Changing a nanobody against an Erythrobacter SMc04008-like protein

The nanobody covers a mostly helical surface of an SMc04008-like domain-containing protein from an unclassified Erythrobacter. Hydrophobic side chains lie there among acidic and basic ones, with loops at the edges. All structures and outcomes here are computed: plausible predictions, unverified by experiment.

Target sequence: MTDHNDPLDTLDDQYAAAAFRRLVRHLRHRHDAQNIELMGLAGFCRNCLADWIRDAGYEGDKAQARELIHGMPMEEWKATRQLPATEEQIAAMEKSLTRNKPDLR

Starting nanobody sequence: EVQLVESGGGLVQAGGSLRLSCAASGSTLSDYYIRWYRQAPGKQRELVASIFDDEYKYYVDSVKGRFTISRDNAENTLYLQMNSLKPEDTAVYYCWDQGSGGGYKYYWGQGTQVTVSS

In silico complex, binder last:
Amino acid sequence: MTDHNDPLDTLDDQYAAAAFRRLVRHLRHRHDAQNIELMGLAGFCRNCLADWIRDAGYEGDKAQARELIHGMPMEEWKATRQLPATEEQIAAMEKSLTRNKPDLR
Amino acid sequence: EVQLVESGGGLVQAGGSLRLSCAASGSTLSDYYIRWYRQAPGKQRELVASIFDDEYKYYVDSVKGRFTISRDNAENTLYLQMNSLKPEDTAVYYCWDQGSGGGYKYYWGQGTQVTVSS
């Protein structure tokens, strides 16, 4: 995903890491924003962040990465934070995901 | 790296049923975004059904109530139960797995033919 000559690539890793950790903690705090809603708005959610740290080399499995990002086991998050999705939210996610890749149909 | 293989297609009379399977190898299916697509001859590939986060299921209107998407995590397999089949359901059916969140990686199966005779 790195673009050659992208100024973002020159950002000191310690600043990027600190900002990422703040993003993750902010998303934990804002648990009122459901993963399905984030998917509809921006095409990614907390689960995507868990995938991205694994893509970057994190050695934990999917459950461990999800727990790292959510701040609790995913089973607990679903039981205490996650709400049922509406049909409109699901449709919004499906539409949003077509914008993430040029050849998604 | 995931390899996807569909099976369960075939020839069936209208009103009949088929169960399609998509077995993943090389890695596990994505936990949160997997789809079935279909493509009739001369037409564009279209979404049929999807499952998000092992819970949220979506169906296009033409199959809602007739088709059921499901997955078996222990068998690393995605299913499409197709009931009350119609000739317009005739197509090659593909599974699709979002390898990493955000859709920057994805994998297609090879497809399985479904033919519904009138």
């Amino acid at each position: 995903m790195t673009d050659h000559n992208d100024p973002l690539d020159t950002l000191d890793d310690q600043y990027a890491a600190a900002a990422f950790r703040r993003l993750v903690r902010h998303l934990r705090h804002r648990h009122d924003a459901q993963n399905i809603e984030l998917m509809g708005l921006a095409g990614f959610c907390r689960n995507c962040l868990a995938d991205w740290i694994r893509d970057a080399g994190y050695e934990g499995d999917k459950a461990q990465a999800r727990e790292l990002i959510h701040g609790m086991p995913m089973e607990e998050w679903k039981a205490t934070r996650q709400l049922p999705a509406t049909e409109e939210q699901i449709a919004a996610m499906e539409k949003s995901l077509t914008r993430n890749k040029p050849d998604l149909r | 790296e995931v390899q996807l293989v569909e099976s369960g297609g075939g020839l069936v009379q209208a009103g009949g049923s088929l169960r399609l399977s998509c077995a993943a190898s090389g890695s596990t299916l994505s936990d949160y975004y997997i789809r079935w697509y279909r493509q009739a001859p001369g037409k564009q590939r279209e979404l049929v059904a999807s499952i998000f986060d092992d819970e949220y299921k979506y169906y296009v209107d033409s199959v809602k109530g007739r088709f059921t998407i499901s997955r078996d995590n222990a068998e690393n397999t995605l299913y499409l139960q197709m009931n009350s089949l119609k000739p317009e359901d005739t197509a090659v059916y593909y599974c699709w797995d979002q390898g990493s969140g955000g859709g920057y990686k994805y994998y297609w199966g090879q497809g399985t033919q479904v033919t519904v005779s009138s």

Numbering is sequential along each chain, with no antibody scheme applied. Each candidate changes the nanobody and is compared with the incumbent, the best design so far.

1. Binder D31 grazes target K62 and R66, binder D53 forms salt bridges with target R66 and K78, and the backbone of binder G101 hydrogen-bonds to target D51 and W52. True or false: D31Y/D53N/G101R alters predicted binding very little. Prediction: false; binding deteriorates. The pose shifts, with Y31 against target K62, N53 hydrogen-bonded to target R66 and R101 paired with target D55. Losing the D53 salt bridges may outweigh these gains, but no change is isolated.

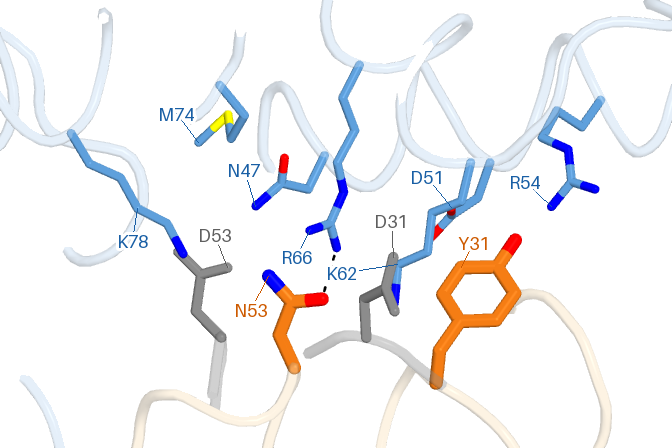
D53N and D31Y near target K62, R66 and K78, with old side chains gray, new ones orange and target residues blue. In every panel, a dashed line is a polar contact in that particular model; the discussion ignores those that don't recur across predictions.

2. Binder S50 hydrogen-bonds to target E94. Binder Y56 hydrogen-bonds to target Q82 and the L83 backbone while resting on P84, A85 and I90, and binder G101 bonds to target D51 and W52. Is predicted binding enhanced by S50R/Y56V/G101I? Prediction: no, diminished. No reliable bound arrangement emerges. Enlarging the small residues at 50 and 101 could crowd the interface, though the cause remains uncertain.

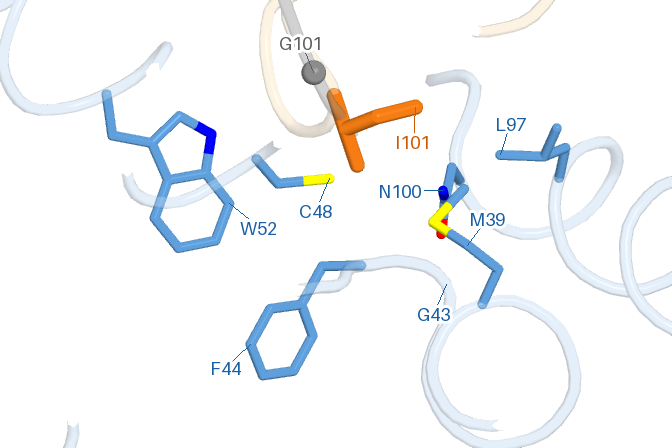
G101I amid target M39, C48, W52 and L97.

3. Binder Y56 and G101 have those same partners, and the backbone of binder G103 hydrogen-bonds to target K101. Does Y56V/G101V/G103P show higher predicted affinity than the incumbent? Prediction: no, comparable. V56 keeps target A85 and I90, V101 nestles against target C48 and W52, and P103 has no lasting partner. New hydrophobic contact at 101 may offset the lost hydrogen bonds.

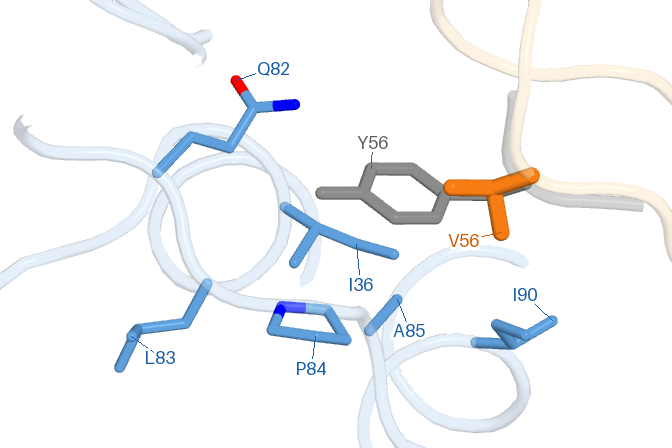
Y56V beside target Q82, A85 and I90.

4. Binder Y32, in CDR1, lies against target N47 and D51 and hydrogen-bonds to D51. Is Y32F bad news for predicted binding? Prediction: no, it is neutral. F32 stays against target N47 but loses D51. The hydroxyl's bond apparently adds little, perhaps because water can satisfy the aspartate instead.

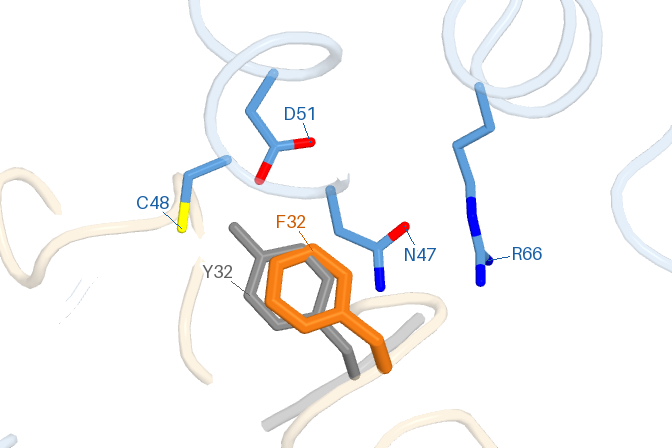
Y32F next to target N47 and D51.

5. Binder Y33 contacts target M93, E94 and L97 and hydrogen-bonds to E94. Binder K57 skims target I90, and the backbone of binder G102 bonds to target N100. True or false: Y33G/K57P/G102R leaves predicted binding nearly unchanged. Prediction: false; binding weakens. The complex cannot be placed with confidence. Stripping the ring from 33 is a plausible cause, but proline could also distort CDR2, and arginine could crowd CDR3.

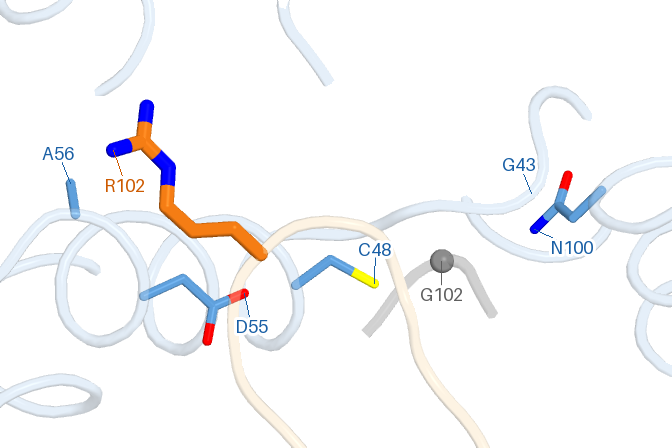
G102R laid onto the earlier design's pose, near target C48, D55 and N100.

6. Binder L29 brushes target K62, binder D31 brushes target K62 and R66, and binder W96 has no regular partner on the target. Does L29I/D31Y/W96I enhance predicted binding? Prediction: no, it is essentially unaltered. I29 and I96 make no lasting contact, and Y31 only grazes target K62. The pose shifts, and binder S100 trades its hydrogen bond from target D55 to D51. Such exchanges may roughly cancel.

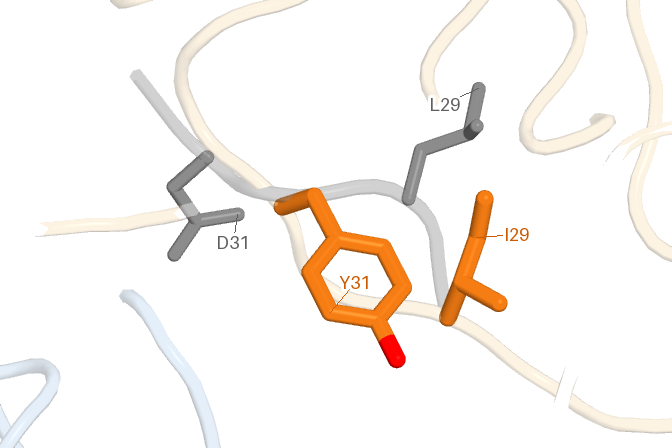
D31Y and L29I, with the old binder laid onto the new pose and no target residue close enough to draw.

7. Binder Y33 sits against target M93, E94 and L97. In CDR3, binder Y104 touches target W52 and binder Y106 touches target K101. Is Y33H/Y104W/Y106D expected to have greater affinity than the incumbent? Prediction: yes, greater. H33 keeps the hydrogen bond to target E94 and the contact with L97. W104 lies across target T98, K101 and P102, while D106 hardly reaches K101. The broad indole probably helps by covering a new patch, though the credit cannot be divided here. All three changes carry forward.

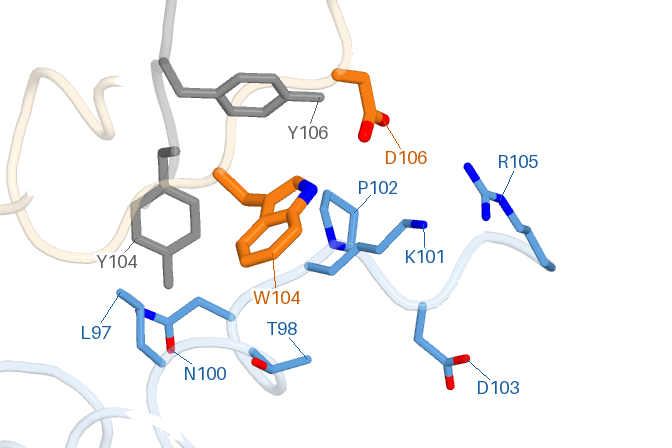
Y104W and Y106D near target T98, K101 and P102.

8. Binder Y56 now hydrogen-bonds to target Q82 and rests on A85 and I90. Does Y56I spell trouble for predicted binding? Prediction: yes, binding suffers. I56 touches target I36, A85 and I90 but drops the Q82 bond. Binder Y58 also loses target A91, and binder W104 loses target T98. A branched side chain may seat the binder less well than a flat ring, although valine was tolerated alongside other changes in candidate 3.

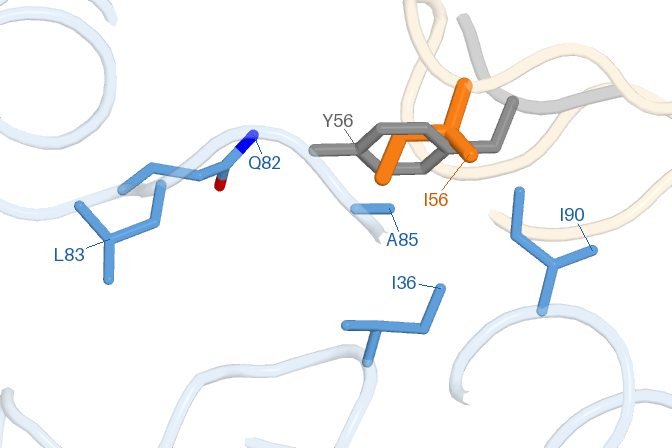
Y56I among target I36, Q82, A85 and I90.

9. Binder G101 meets target D51 and W52 through backbone hydrogen bonds alone. True or false: G101S makes little difference to predicted binding. Prediction: false; binding improves. S101 fits against target D51 and hydrogen-bonds to it, and binder Y56 gains target M93. Serine likely suits this spot by offering the carboxylate a donor with little added bulk, and it may steady the loop. G101S joins the incumbent.

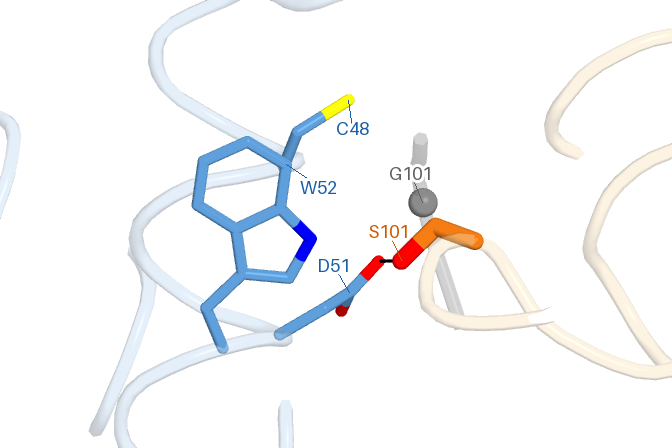
G101S beside target C48, D51 and W52.

10. Binder Y32 now only grazes target M39, C48, D51 and L97, while binder I34 and S100 have no persistent target contacts. Is modelled binding enhanced by Y32F/I34Q/S100P? Prediction: no, greatly diminished. No dependable pose is found. Y32F was harmless earlier, so suspicion falls on the others. Position 34 usually points into a nanobody's core, where glutamine is unwelcome, and proline restricts the CDR3 backbone.

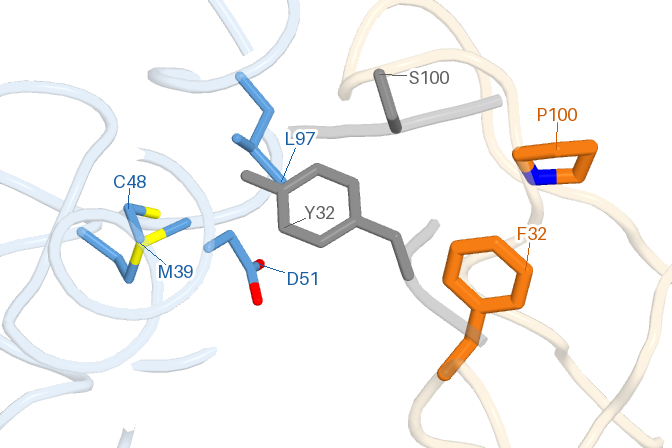
Y32F and S100P with target M39, C48, D51 and L97.

11. Binder Y32 has those same faint contacts, binder F52 presses on target M39, M93 and L97, and binder K105 has no stable target partner. Does Y32F/F52V/K105R raise predicted affinity above the incumbent's? Prediction: yes, it does. F32 settles against target M39, C48 and L97, V52 keeps target M93 and L97, and R105 stays unengaged. Binder S100 gains a hydrogen bond to target D55, and binder S101 gains one to target W52. Shrinking 52 may let a nonpolar ring at 32 into the hydrophobic patch, but no candidate tests that pair alone. This becomes the incumbent.

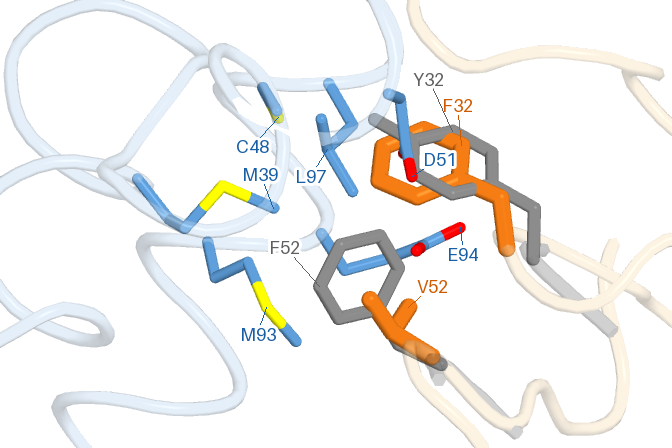
F52V and Y32F against target M39, C48, M93 and L97.

12. Binder I34 has no lasting target contact, binder V52 touches target M93 and L97, and binder S100 hydrogen-bonds to target D55. Is I34T/V52I/S100P a setback for predicted binding? Prediction: yes, binding suffers. I52 adds contact with target E94, but T34 and P100 engage nothing. Binder F32 and S101 both lose target C48, and S101 switches its bond from target D51 to D55. Proline, which cannot donate a hydrogen bond, may be rearranging the loop, though the other changes could contribute.

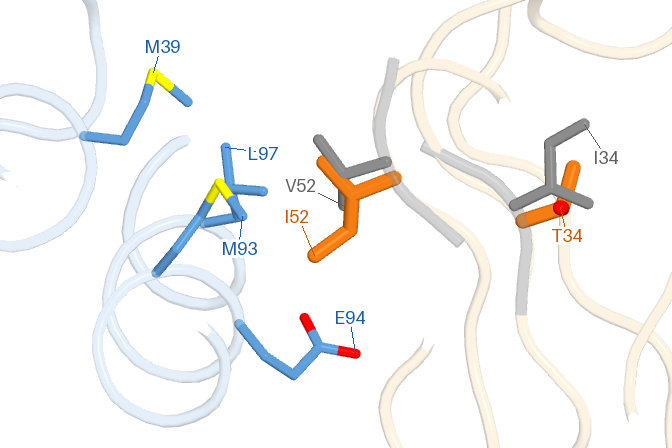
V52I and I34T, with target M39, M93, E94 and L97.

13. In CDR2, binder E55 pairs with target K78 and hydrogen-bonds to Q82. Binder Y56 covers target I36, A85, I90 and M93, and binder Y58 covers target I90, A91 and E94. True or false: E55Y/Y56D/Y58D has little effect on predicted binding. Prediction: false; binding deteriorates sharply. No credible pose remains. The likely trouble is that carboxylates replace rings on a largely hydrophobic surface near acidic target E94, while a salt bridge is also removed.

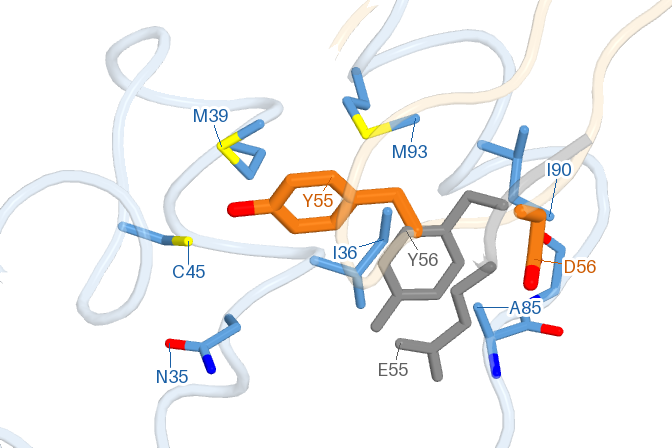
Y56D and E55Y laid onto the earlier design's pose, near target I36, A85, I90 and M93.

14. Binder H33 hydrogen-bonds to target E94 and touches L97. Is predicted binding enhanced by the reversion H33Y? Prediction: no, diminished. Y33 keeps both interactions and leans further on target E94, yet binder W104 loses target L97 and T98. The larger ring seems to interfere with the tryptophan's seating, so histidine probably suits this position by leaving room.

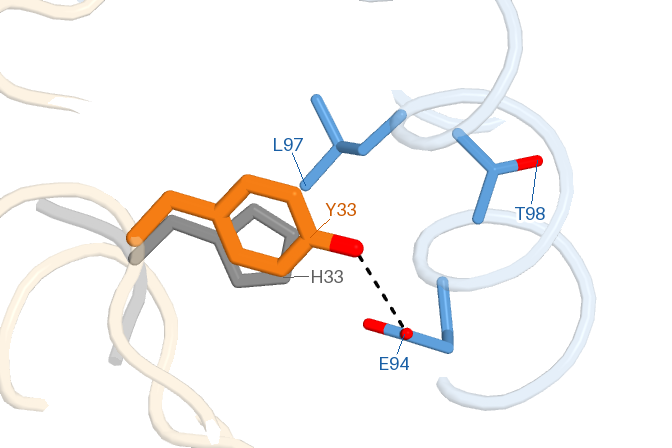
H33Y beside target E94, L97 and T98.

15. Binder S50, in CDR2, hydrogen-bonds to target E94. Does S50Q show better computed affinity than the incumbent? Prediction: no, far worse. The binder can no longer be positioned reliably. Glutamine can donate hydrogen bonds too, so its length is the likelier problem. That would also fit candidate 2, which put arginine here.

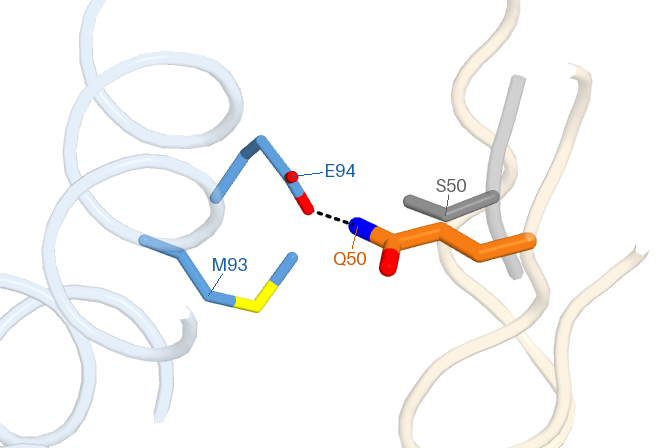
S50Q near target M93 and E94.

16. Binder Y56 rests on target I36, A85, I90 and M93. Is Y56F bad news for predicted binding? Prediction: no, it makes little difference, and the incumbent stays. F56 touches the same residues. The ring appears to do the work, and the hydroxyl, no longer bonded to target Q82 in this incumbent, seems dispensable.

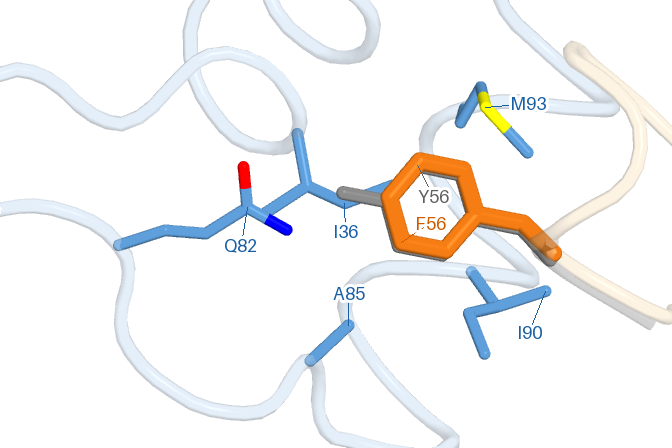
Y56F among target I36, A85, I90 and M93.

17. Binder D31 now lies against target K62, forming a salt bridge and a backbone hydrogen bond. True or false: D31L scarcely affects predicted binding. Prediction: false; binding declines. L31 makes no sustained contact, presumably because leucine offers the lysine no opposite charge. Tyrosine was tolerated here in candidate 6, but D31 then only brushed the target.

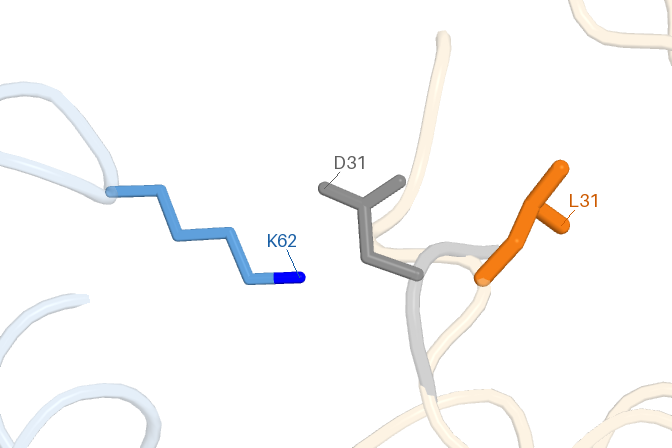
D31L near target K62.

18. Binder R35 forms a salt bridge with target E94 and hydrogen-bonds to T98. Binder K57 skims target I90, and binder G102 skims target W52 and D55. Does R35Y/K57Y/G102H enhance predicted binding? Prediction: no, it is greatly diminished. Y35 bonds to target K101 instead, Y57 still only skims target I90, and H102 finds no partner. The pose shifts, and binder S101 loses target C48, D51 and W52. Removing the charge partner of target E94 is a likely cause, though bulk at 102 may share the blame.

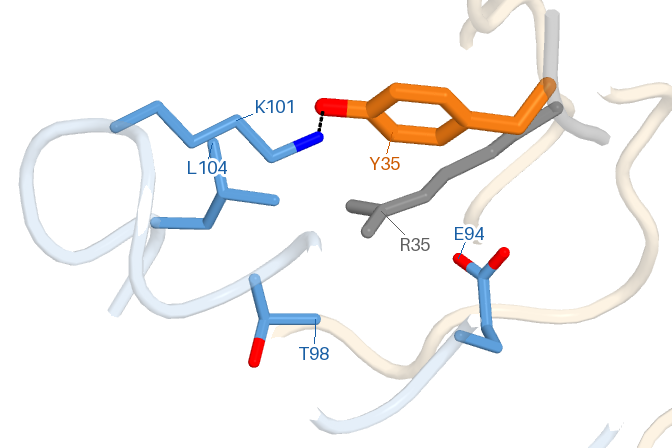
R35Y near target E94, T98 and K101.

The best design overall is candidate 11, which is predicted to bind far better than the start and has a confidently modelled interface. It carries Y32F/Y33H/F52V/G101S/Y104W/K105R/Y106D.

Final nanobody sequence: EVQLVESGGGLVQAGGSLRLSCAASGSTLSDFHIRWYRQAPGKQRELVASIVDDEYKYYVDSVKGRFTISRDNAENTLYLQMNSLKPEDTAVYYCWDQGSSGGWRDYWGQGTQVTVSS

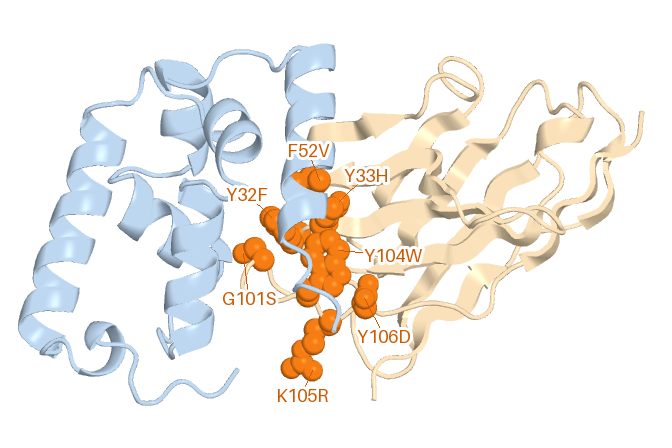
The whole final complex, with the target pale blue, the binder pale orange and the side chains that differ from the start as orange spheres.

The predictions favor a binder that surrounds target E94 with polar partners of the right size: a compact histidine at 33, arginine at 35 and a small serine at 50. They favor nonpolar cover next door, with binder F32 and V52 sharing target M39, C48, M93 and L97. Aromatic rings at binder 56 and 58 cover the patch around target I90, and either tyrosine or phenylalanine serves at 56.

In CDR3, the predictions favor serines at binder 100 and 101 to hydrogen-bond with target D55, D51 and W52, and tryptophan at 104 to span target L97 to P102. At the rim, acidic binder D31, D53 and E55 meet target K62, R66 and K78, respectively, though only D31 was tested alone.

The changes to avoid, on these predictions, are a long side chain at binder 50, tyrosine at 33 alongside W104, isoleucine at 56 and leucine in place of D31. Acids at 56 and 58, proline at 100, polar residues at 34, bulk at 102 and loss of R35 also look unfavorable, but each appeared only together with other changes.